Biochemist: The target is a putative phosphoglycerate mutase from Actinomycetota, with this sequence: MRLYLTRHGQTASNVGRLLDTAAPGADLTDLGRQQARDLVERVATMLAVEDLGAVYASDLVRARQTATPLAQSLGLDVVVVDGLREIQAGDWEMTDDWMPFVEAVTRWGDDPTERIPGGETGVEFMQRYEDALLRIAGDGHSAALAVSHGAAIRCWTTATFGLGTDFFATRNLDNTLVVTLEHEPSTGWGLVAWGDEPVVDA

The starting binder is this nanobody: QLQLVESGGGLVQAGGSMRLSCAASGSIWSNRMGWHRQAPGKQRELVAAIGFVSTYADDSVKGRFTISRDNTKNTVYLQMNSLKVEDTAVYYCARSGRFGDGRIYYWGQGTQVTVSS

Co-folded model of the target and the binder:
Amino acid sequence: MRLYLTRHGQTASNVGRLLDTAAPGADLTDLGRQQARDLVERVATMLAVEDLGAVYASDLVRARQTATPLAQSLGLDVVVVDGLREIQAGDWEMTDDWMPFVEAVTRWGDDPTERIPGGETGVEFMQRYEDALLRIAGDGHSAALAVSHGAAIRCWTTATFGLGTDFFATRNLDNTLVVTLEHEPSTGWGLVAWGDEPVVDA
Amino acid sequence: QLQLVESGGGLVQAGGSMRLSCAASGSIWSNRMGWHRQAPGKQRELVAAIGFVSTYADDSVKGRFTISRDNTKNTVYLQMNSLKVEDTAVYYCARSGRFGDGRIYYWGQGTQVTVSS
């Protein structure tokens, strides 16, 4: 199956550069709502020959709000999947200094049992995120779109595809940028594209 | 670059058991790793794979072969039980995962498994 994985639209926490990870989270800004509407047209253009069977979102408000215009345009409900939440920042929640968080997640490459203080370990994050993605892949749709979060998408793709230790820290994932994945039971996950750019192993 | 080195192959009688090991030169804790095999005159085929939360085994080996990993040693194992003559092949360790062109770029050199009747 084909899975389109996207980052939610802009929030005030993004504008303020705050590490917003806890539920329920900030609402979309006016720009964030426009990005959610623009996603409808971009998906229609991307998928000219392929229909989405489902639209998923994390349970955070910003993810559900981003998914809603697309789901409505297709006559679908948004299917909420809690496992698609952002990496929990714990004691670093709402900080404007992201460096400790980025460094901790980067160190998961060598020690996935390291805990973000008051937050998650790499093992705990990957468990719930992989379970969520495998649930989506197992629902029987040929194609689906899921709205998730910037650090979660980058961390999971870096870990899953072996993309190097600085990929998480440096890979651009703009609000509503679409990562294209495929899944087959025998081969597992494949990374097809990041935005409009095809991805090949280096 | 990631390097993969297989070991543990050899000669075994039908009905016997063998364990293959694959040592990686770097961290593989979250990678989907696989064992493939190539019998004489046949194409290379996926035998088993291990992801972070799940395992896969081909129907031809399901219930007989078990894939596992030890991430503290960056090592993947294939436990092969109730071996059959048709299991005779070169066994390759791979980092399983598909990039946009559908290729797997990280292969070991292979280890021979020969099952005698």

Structural biologist: Every structure, gain, loss and neutral result here is a computational estimate rather than a measurement.

Biochemist: The first step is V53M in the binder's CDR2. What happens?

Structural biologist: V53 rests against Q127 and E130 on a target helix. The mutant is predicted to bind worse, so the parent sequence stays as it is. Methionine gives no reliable binding pose, which leaves the cause uncertain. A short, branched side chain may simply be easier to seat against this helix.

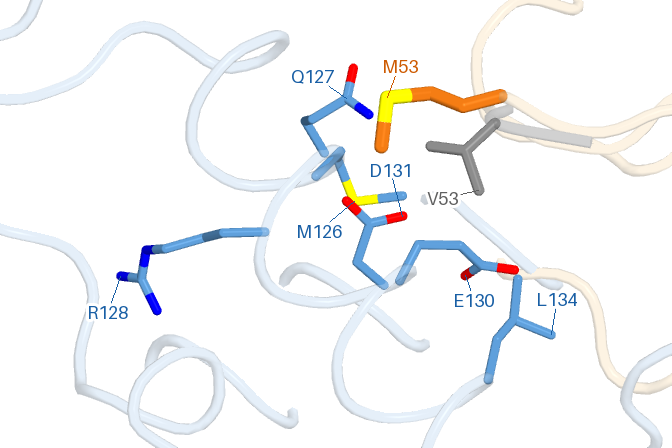
V53M laid onto the earlier design's pose, with the old side chain gray, the new one orange and target residues, including Q127 and E130, blue. These views use one predicted model apiece and draw its polar contacts as dashes; a bond that most other predictions lack is treated as absent in the text.

Biochemist: What about Y56V, also in CDR2?

Structural biologist: Y56 lies against P185 and S186 in a target loop. Valine ranks far worse and is dropped. The complex can no longer be modelled with confidence. Aromatic rings often stack well on proline, and valine probably lacks the reach and flat face to do that job.

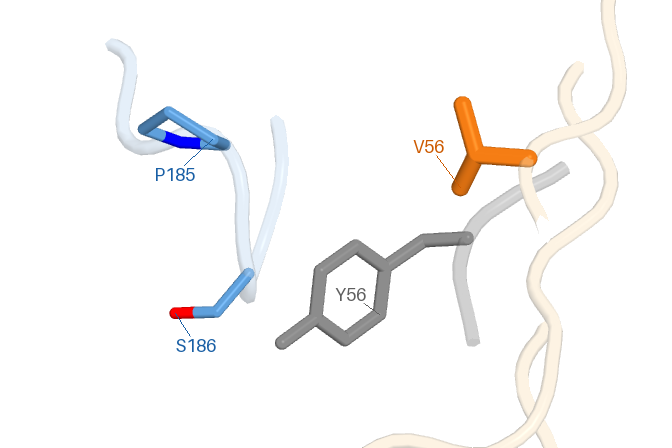
Y56V, shown with target residues P185 and S186.

Biochemist: How does the pair V53K/F99K fare?

Structural biologist: V53 touches the target's Q127 and E130, while F99 in CDR3 meets its hydrophobic F161 and L163. The double mutant ranks about the same, and neither mutation is kept. K53 touches target Q127 and forms a salt bridge with D131, and K99 lies against target D201.

Elsewhere, binder S54 gains contact with target L134, and binder R98 with target L163 and V199. Hydrogen bonds from binder W29 to target W108 and from binder G100 to target L191 disappear. These gains and losses may roughly cancel.

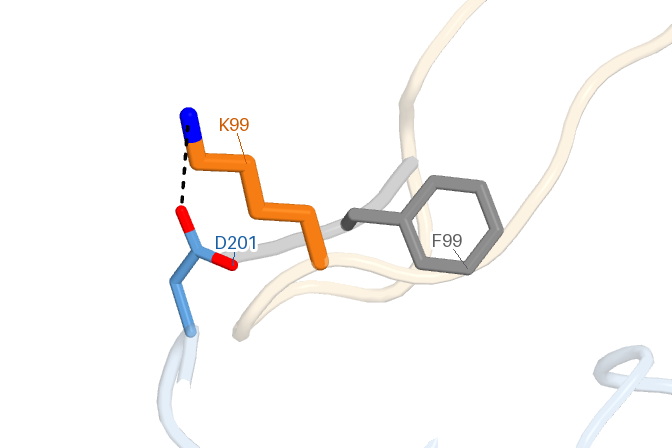
F99K beside target D201, with the old binder laid onto the new pose.

Biochemist: And Y56M?

Structural biologist: This again removes the tyrosine from the target's P185 and S186. The variant is expected to be a much weaker binder, so Y56 stays. No dependable pose emerges. Since neither a branched nor a long, flexible hydrophobic side chain can stand in, the site likely needs something particular to tyrosine, such as its ring.

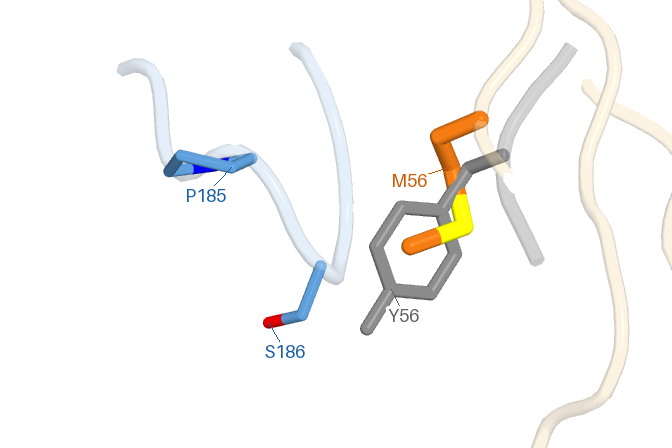
Y56M, shown with target residues P185 and S186.

Biochemist: What does S30G do in CDR1?

Structural biologist: S30 touches target A159 and hydrogen-bonds to its backbone. Glycine scores above the parent sequence, and S30G is carried forward. G30 only grazes the target's M126, A159 and T160, so added contact does not explain the gain. The spot may be tight, or glycine may allow a backbone shape worth more than the lost bond.

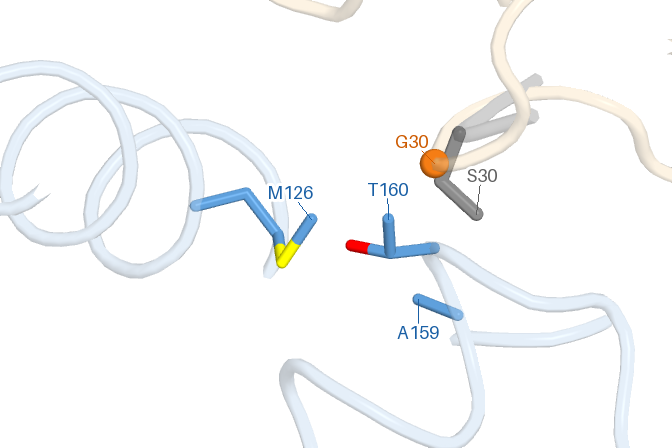
S30G among target residues M126, A159 and T160.

Biochemist: With G30 in place, what about V53K alone?

Structural biologist: The valine is the one beside target Q127 and E130. Its replacement ranks far worse and is discarded, with no trustworthy pose to inspect. Lysine here is tolerated alongside F99K, so its effect seems to depend on context. That variant also has S30, however, so the difference cannot be assigned to F99K alone.

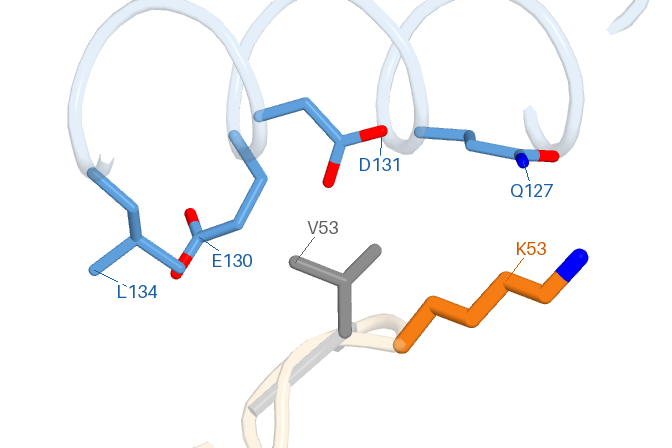
V53K near target residues Q127, E130, D131 and L134.

Biochemist: How does G100N in CDR3 compare?

Structural biologist: G100 makes a backbone-to-backbone hydrogen bond with L191 on a target strand. Asparagine scores level with the parent sequence, which keeps its glycine. N100 gives up that bond and leans on target G190 instead, apparently an even trade.

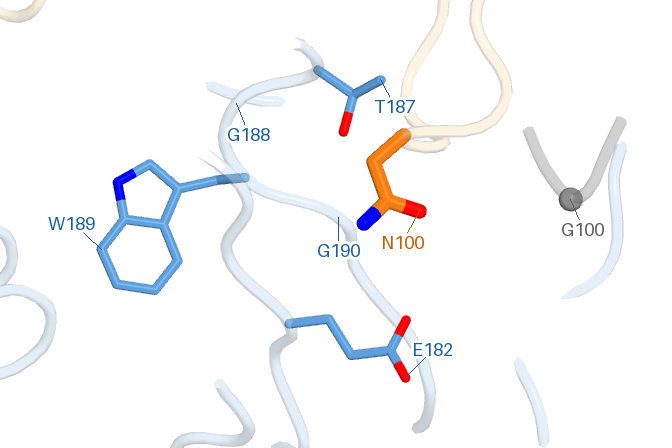
G100N with target residues including W189 and G190, the old binder laid onto the new pose.

Biochemist: What comes of R32N in CDR1?

Structural biologist: R32 hydrogen-bonds to the target backbone at P185, S186 and T187, and lies along T187 and G188. The mutant is predicted to bind worse and is set aside. Its placement is uncertain, but asparagine is probably too short to reach the backbone oxygens that arginine's broad tip can span.

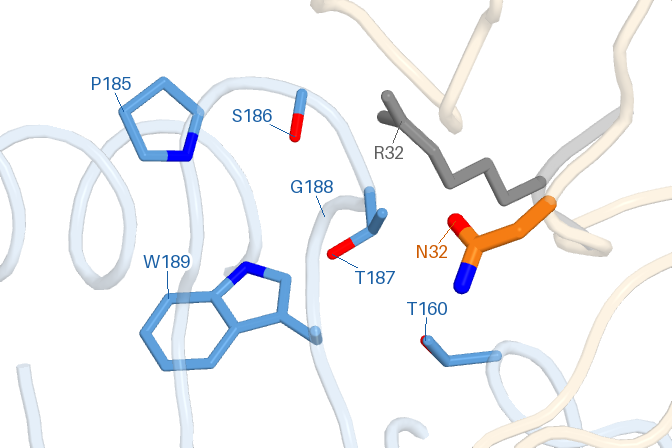
R32N with target T160 and the stretch from P185 to W189.

Biochemist: And W29I, in the same loop?

Structural biologist: W29 nestles among the target's W108, P112, G122, M126 and A159. Isoleucine scores far below the parent sequence, so tryptophan is retained. The prediction does not settle on a convincing complex. This largely nonpolar patch presumably needs the breadth of an indole ring, which isoleucine cannot supply despite being hydrophobic.

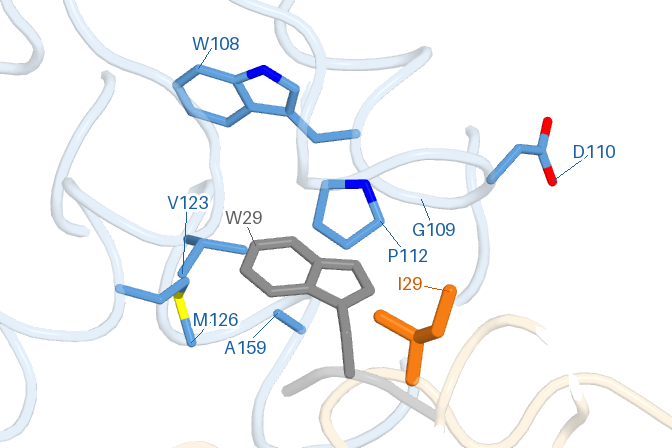
W29I among target residues including W108, P112, M126 and A159.

Biochemist: What about R32S?

Structural biologist: Here the arginine again gives up its bonds to the target backbone from P185 to T187. The variant ranks far worse and is not kept. It also lacks a reliable pose. Serine is shorter still than asparagine, and together they suggest that polarity is not enough without arginine's reach or charge.

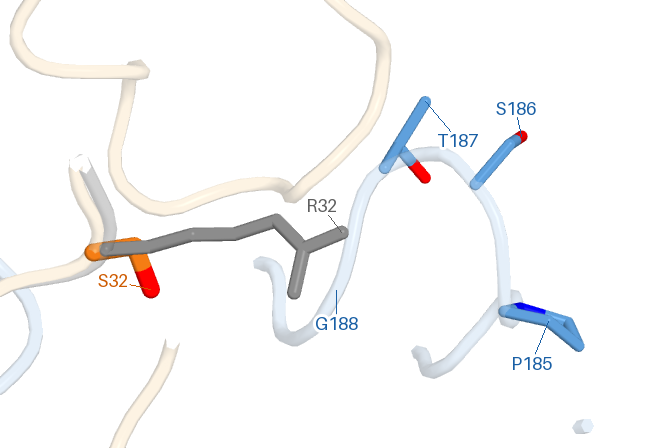
R32S laid onto the earlier design's pose, with target residues P185 to G188.

Biochemist: How does G97V in CDR3 turn out?

Structural biologist: G97 has no consistent contact with the target. With valine the nanobody is predicted to bind better, and G97V joins the parent sequence. V97 sits against target F161, and binder F99 now reaches target L191. Binder R98 exchanges a salt bridge to target E182 for hydrogen bonds to the backbone of E182 and G188. The gain plausibly comes from covering more nonpolar surface, perhaps with a steadier loop.

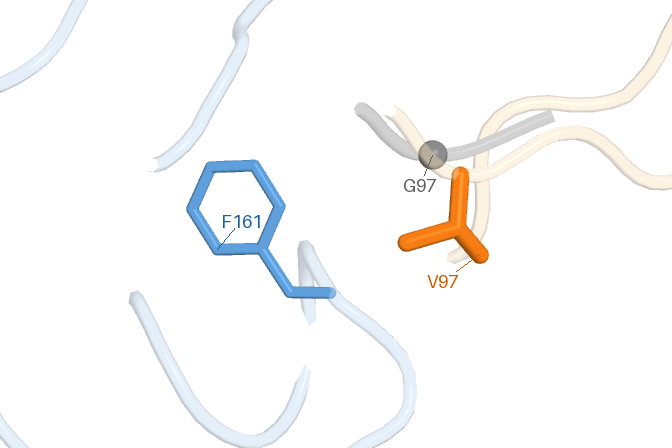
G97V beside target F161.

Biochemist: What is the effect of G102R, further along CDR3?

Structural biologist: G102 likewise makes no lasting contact. The arginine variant ranks better and becomes the parent sequence. R102 only brushes target D201 in this model, while binder R98 regains its salt bridge with target E182. Extra positive charge near an acidic surface may help, as may replacing a flexible glycine, but the contacts do not decide between these.

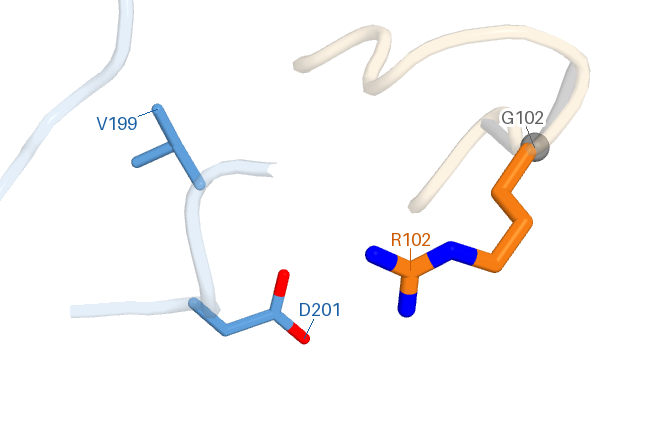
G102R near target residues V199 and D201.

Biochemist: And R98L?

Structural biologist: In CDR3, R98 pairs with target E182, hydrogen-bonds to the backbone of G188, lies over G190 and makes a main-chain bond with L191. The leucine variant is expected to be a far weaker binder, so R98 remains. Leucine preserves the contacts with target G190 and L191 but loses the polar side-chain interactions. Binder R32 also loses its hold on target P185 and G188. The charged tip of R98 therefore seems important, both directly and in supporting nearby contacts.

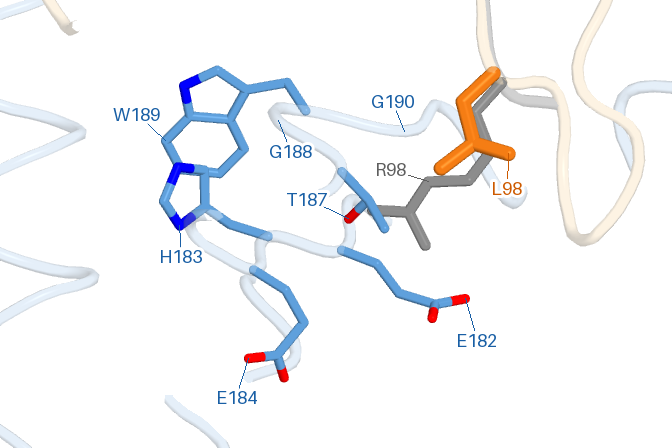
R98L with target residues including E182, G188 and G190.

Biochemist: What happens with N31I/R103I?

Structural biologist: N31 in CDR1 hydrogen-bonds to the backbone of target A159, and R103 in CDR3 touches target T187. The pair scores above the parent sequence, and both mutations are carried forward. I31 loses the hydrogen bonding and lightly skims the target from A159 to G162, while I103 still touches target T187. Nonpolar side chains may suit these surroundings, but the contacts offer no clear explanation, and neither mutation can be credited separately.

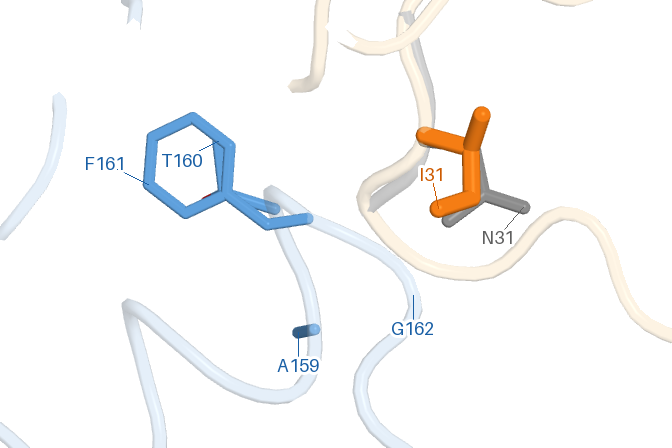
N31I alongside target residues A159, T160, F161 and G162.

Biochemist: How about G30L in CDR1?

Structural biologist: G30 makes only glancing contact with target M126, A159 and T160. Leucine ranks far worse, and glycine stays. L30 does press against target M126 and A159, but binder W29 shifts from target W108 and G122 toward T113 and V123. Binder S27 also loses its hydrogen bond to target G109. Bulk here appears to displace the neighboring tryptophan, which fits glycine ranking better than serine too.

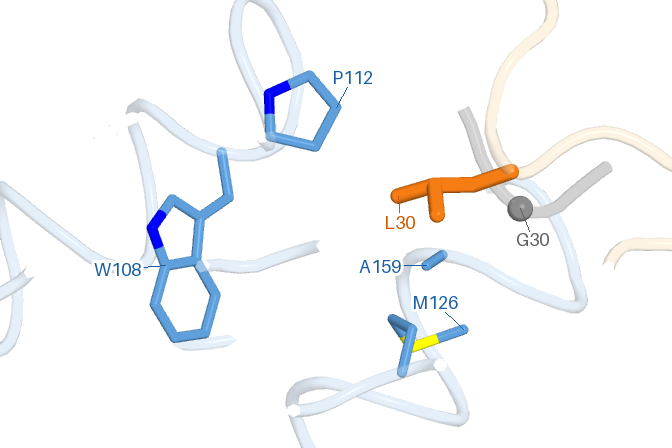
G30L with target residues W108, P112, M126 and A159.

Biochemist: What does R102K do?

Structural biologist: In the current parent sequence, R102 of CDR3 forms a salt bridge with target D201. Lysine is predicted to bind about equally well and is not adopted. K102 has no persistent target contact, which suggests that this particular salt bridge contributes little. What the two residues share, a positive charge and a less flexible backbone than glycine, may matter more.

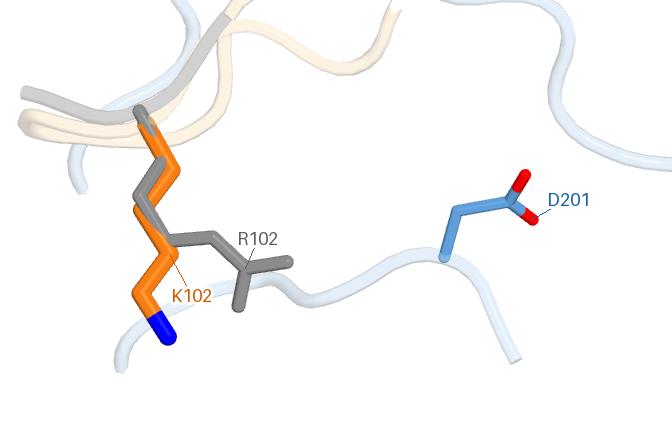
R102K, shown with target D201.

Biochemist: Which design ranks best overall?

Structural biologist: The one carrying S30G/N31I/G97V/G102R/R103I, which is predicted to bind far better than the start and has a confidently modelled interface. Its sequence is: QLQLVESGGGLVQAGGSMRLSCAASGSIWGIRMGWHRQAPGKQRELVAAIGFVSTYADDSVKGRFTISRDNTKNTVYLQMNSLKVEDTAVYYCARSVRFGDRIIYYWGQGTQVTVSS

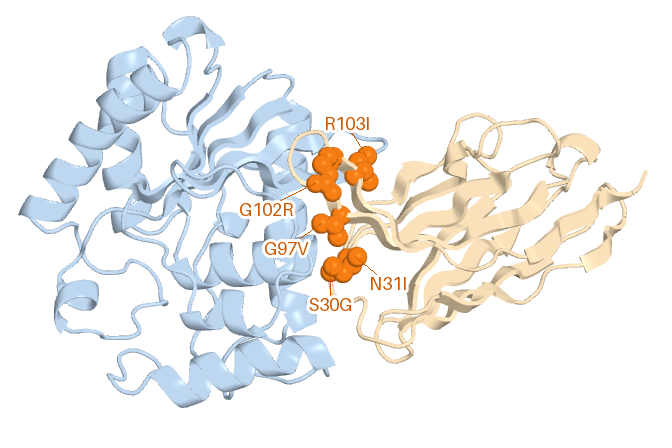
The whole final complex, with the target pale blue, the binder pale orange and the side chains that differ from the start as orange spheres.

Biochemist: So what does this target want from a binder?

Structural biologist: The predictions favor aromatic anchors combined with long, positively charged hydrogen-bond donors. Binder W29 covers the target patch around W108, P112 and M126, and binder Y56 lies against target P185 and S186. Arginine is preferred at binder position 32, to reach the target backbone from P185 to T187, and at 98, to engage target E182 and G188.

Around these, they favor compact nonpolar residues, with binder V53 against the target helix at Q127 and E130, and binder V97 against target F161. Binder position 30 does best as glycine, position 102 accepts arginine or lysine, and isoleucines at 31 and 103 are supported only as a pair. Binder F52 and F99 add aromatic contact near target M126 and L163 respectively, though no step isolates their contribution.

The changes to avoid in the binder are adding bulk at 30, putting aliphatic side chains at 29 or 56, swapping the arginines at 32 or 98 for shorter neutral residues, and lengthening 53 on its own.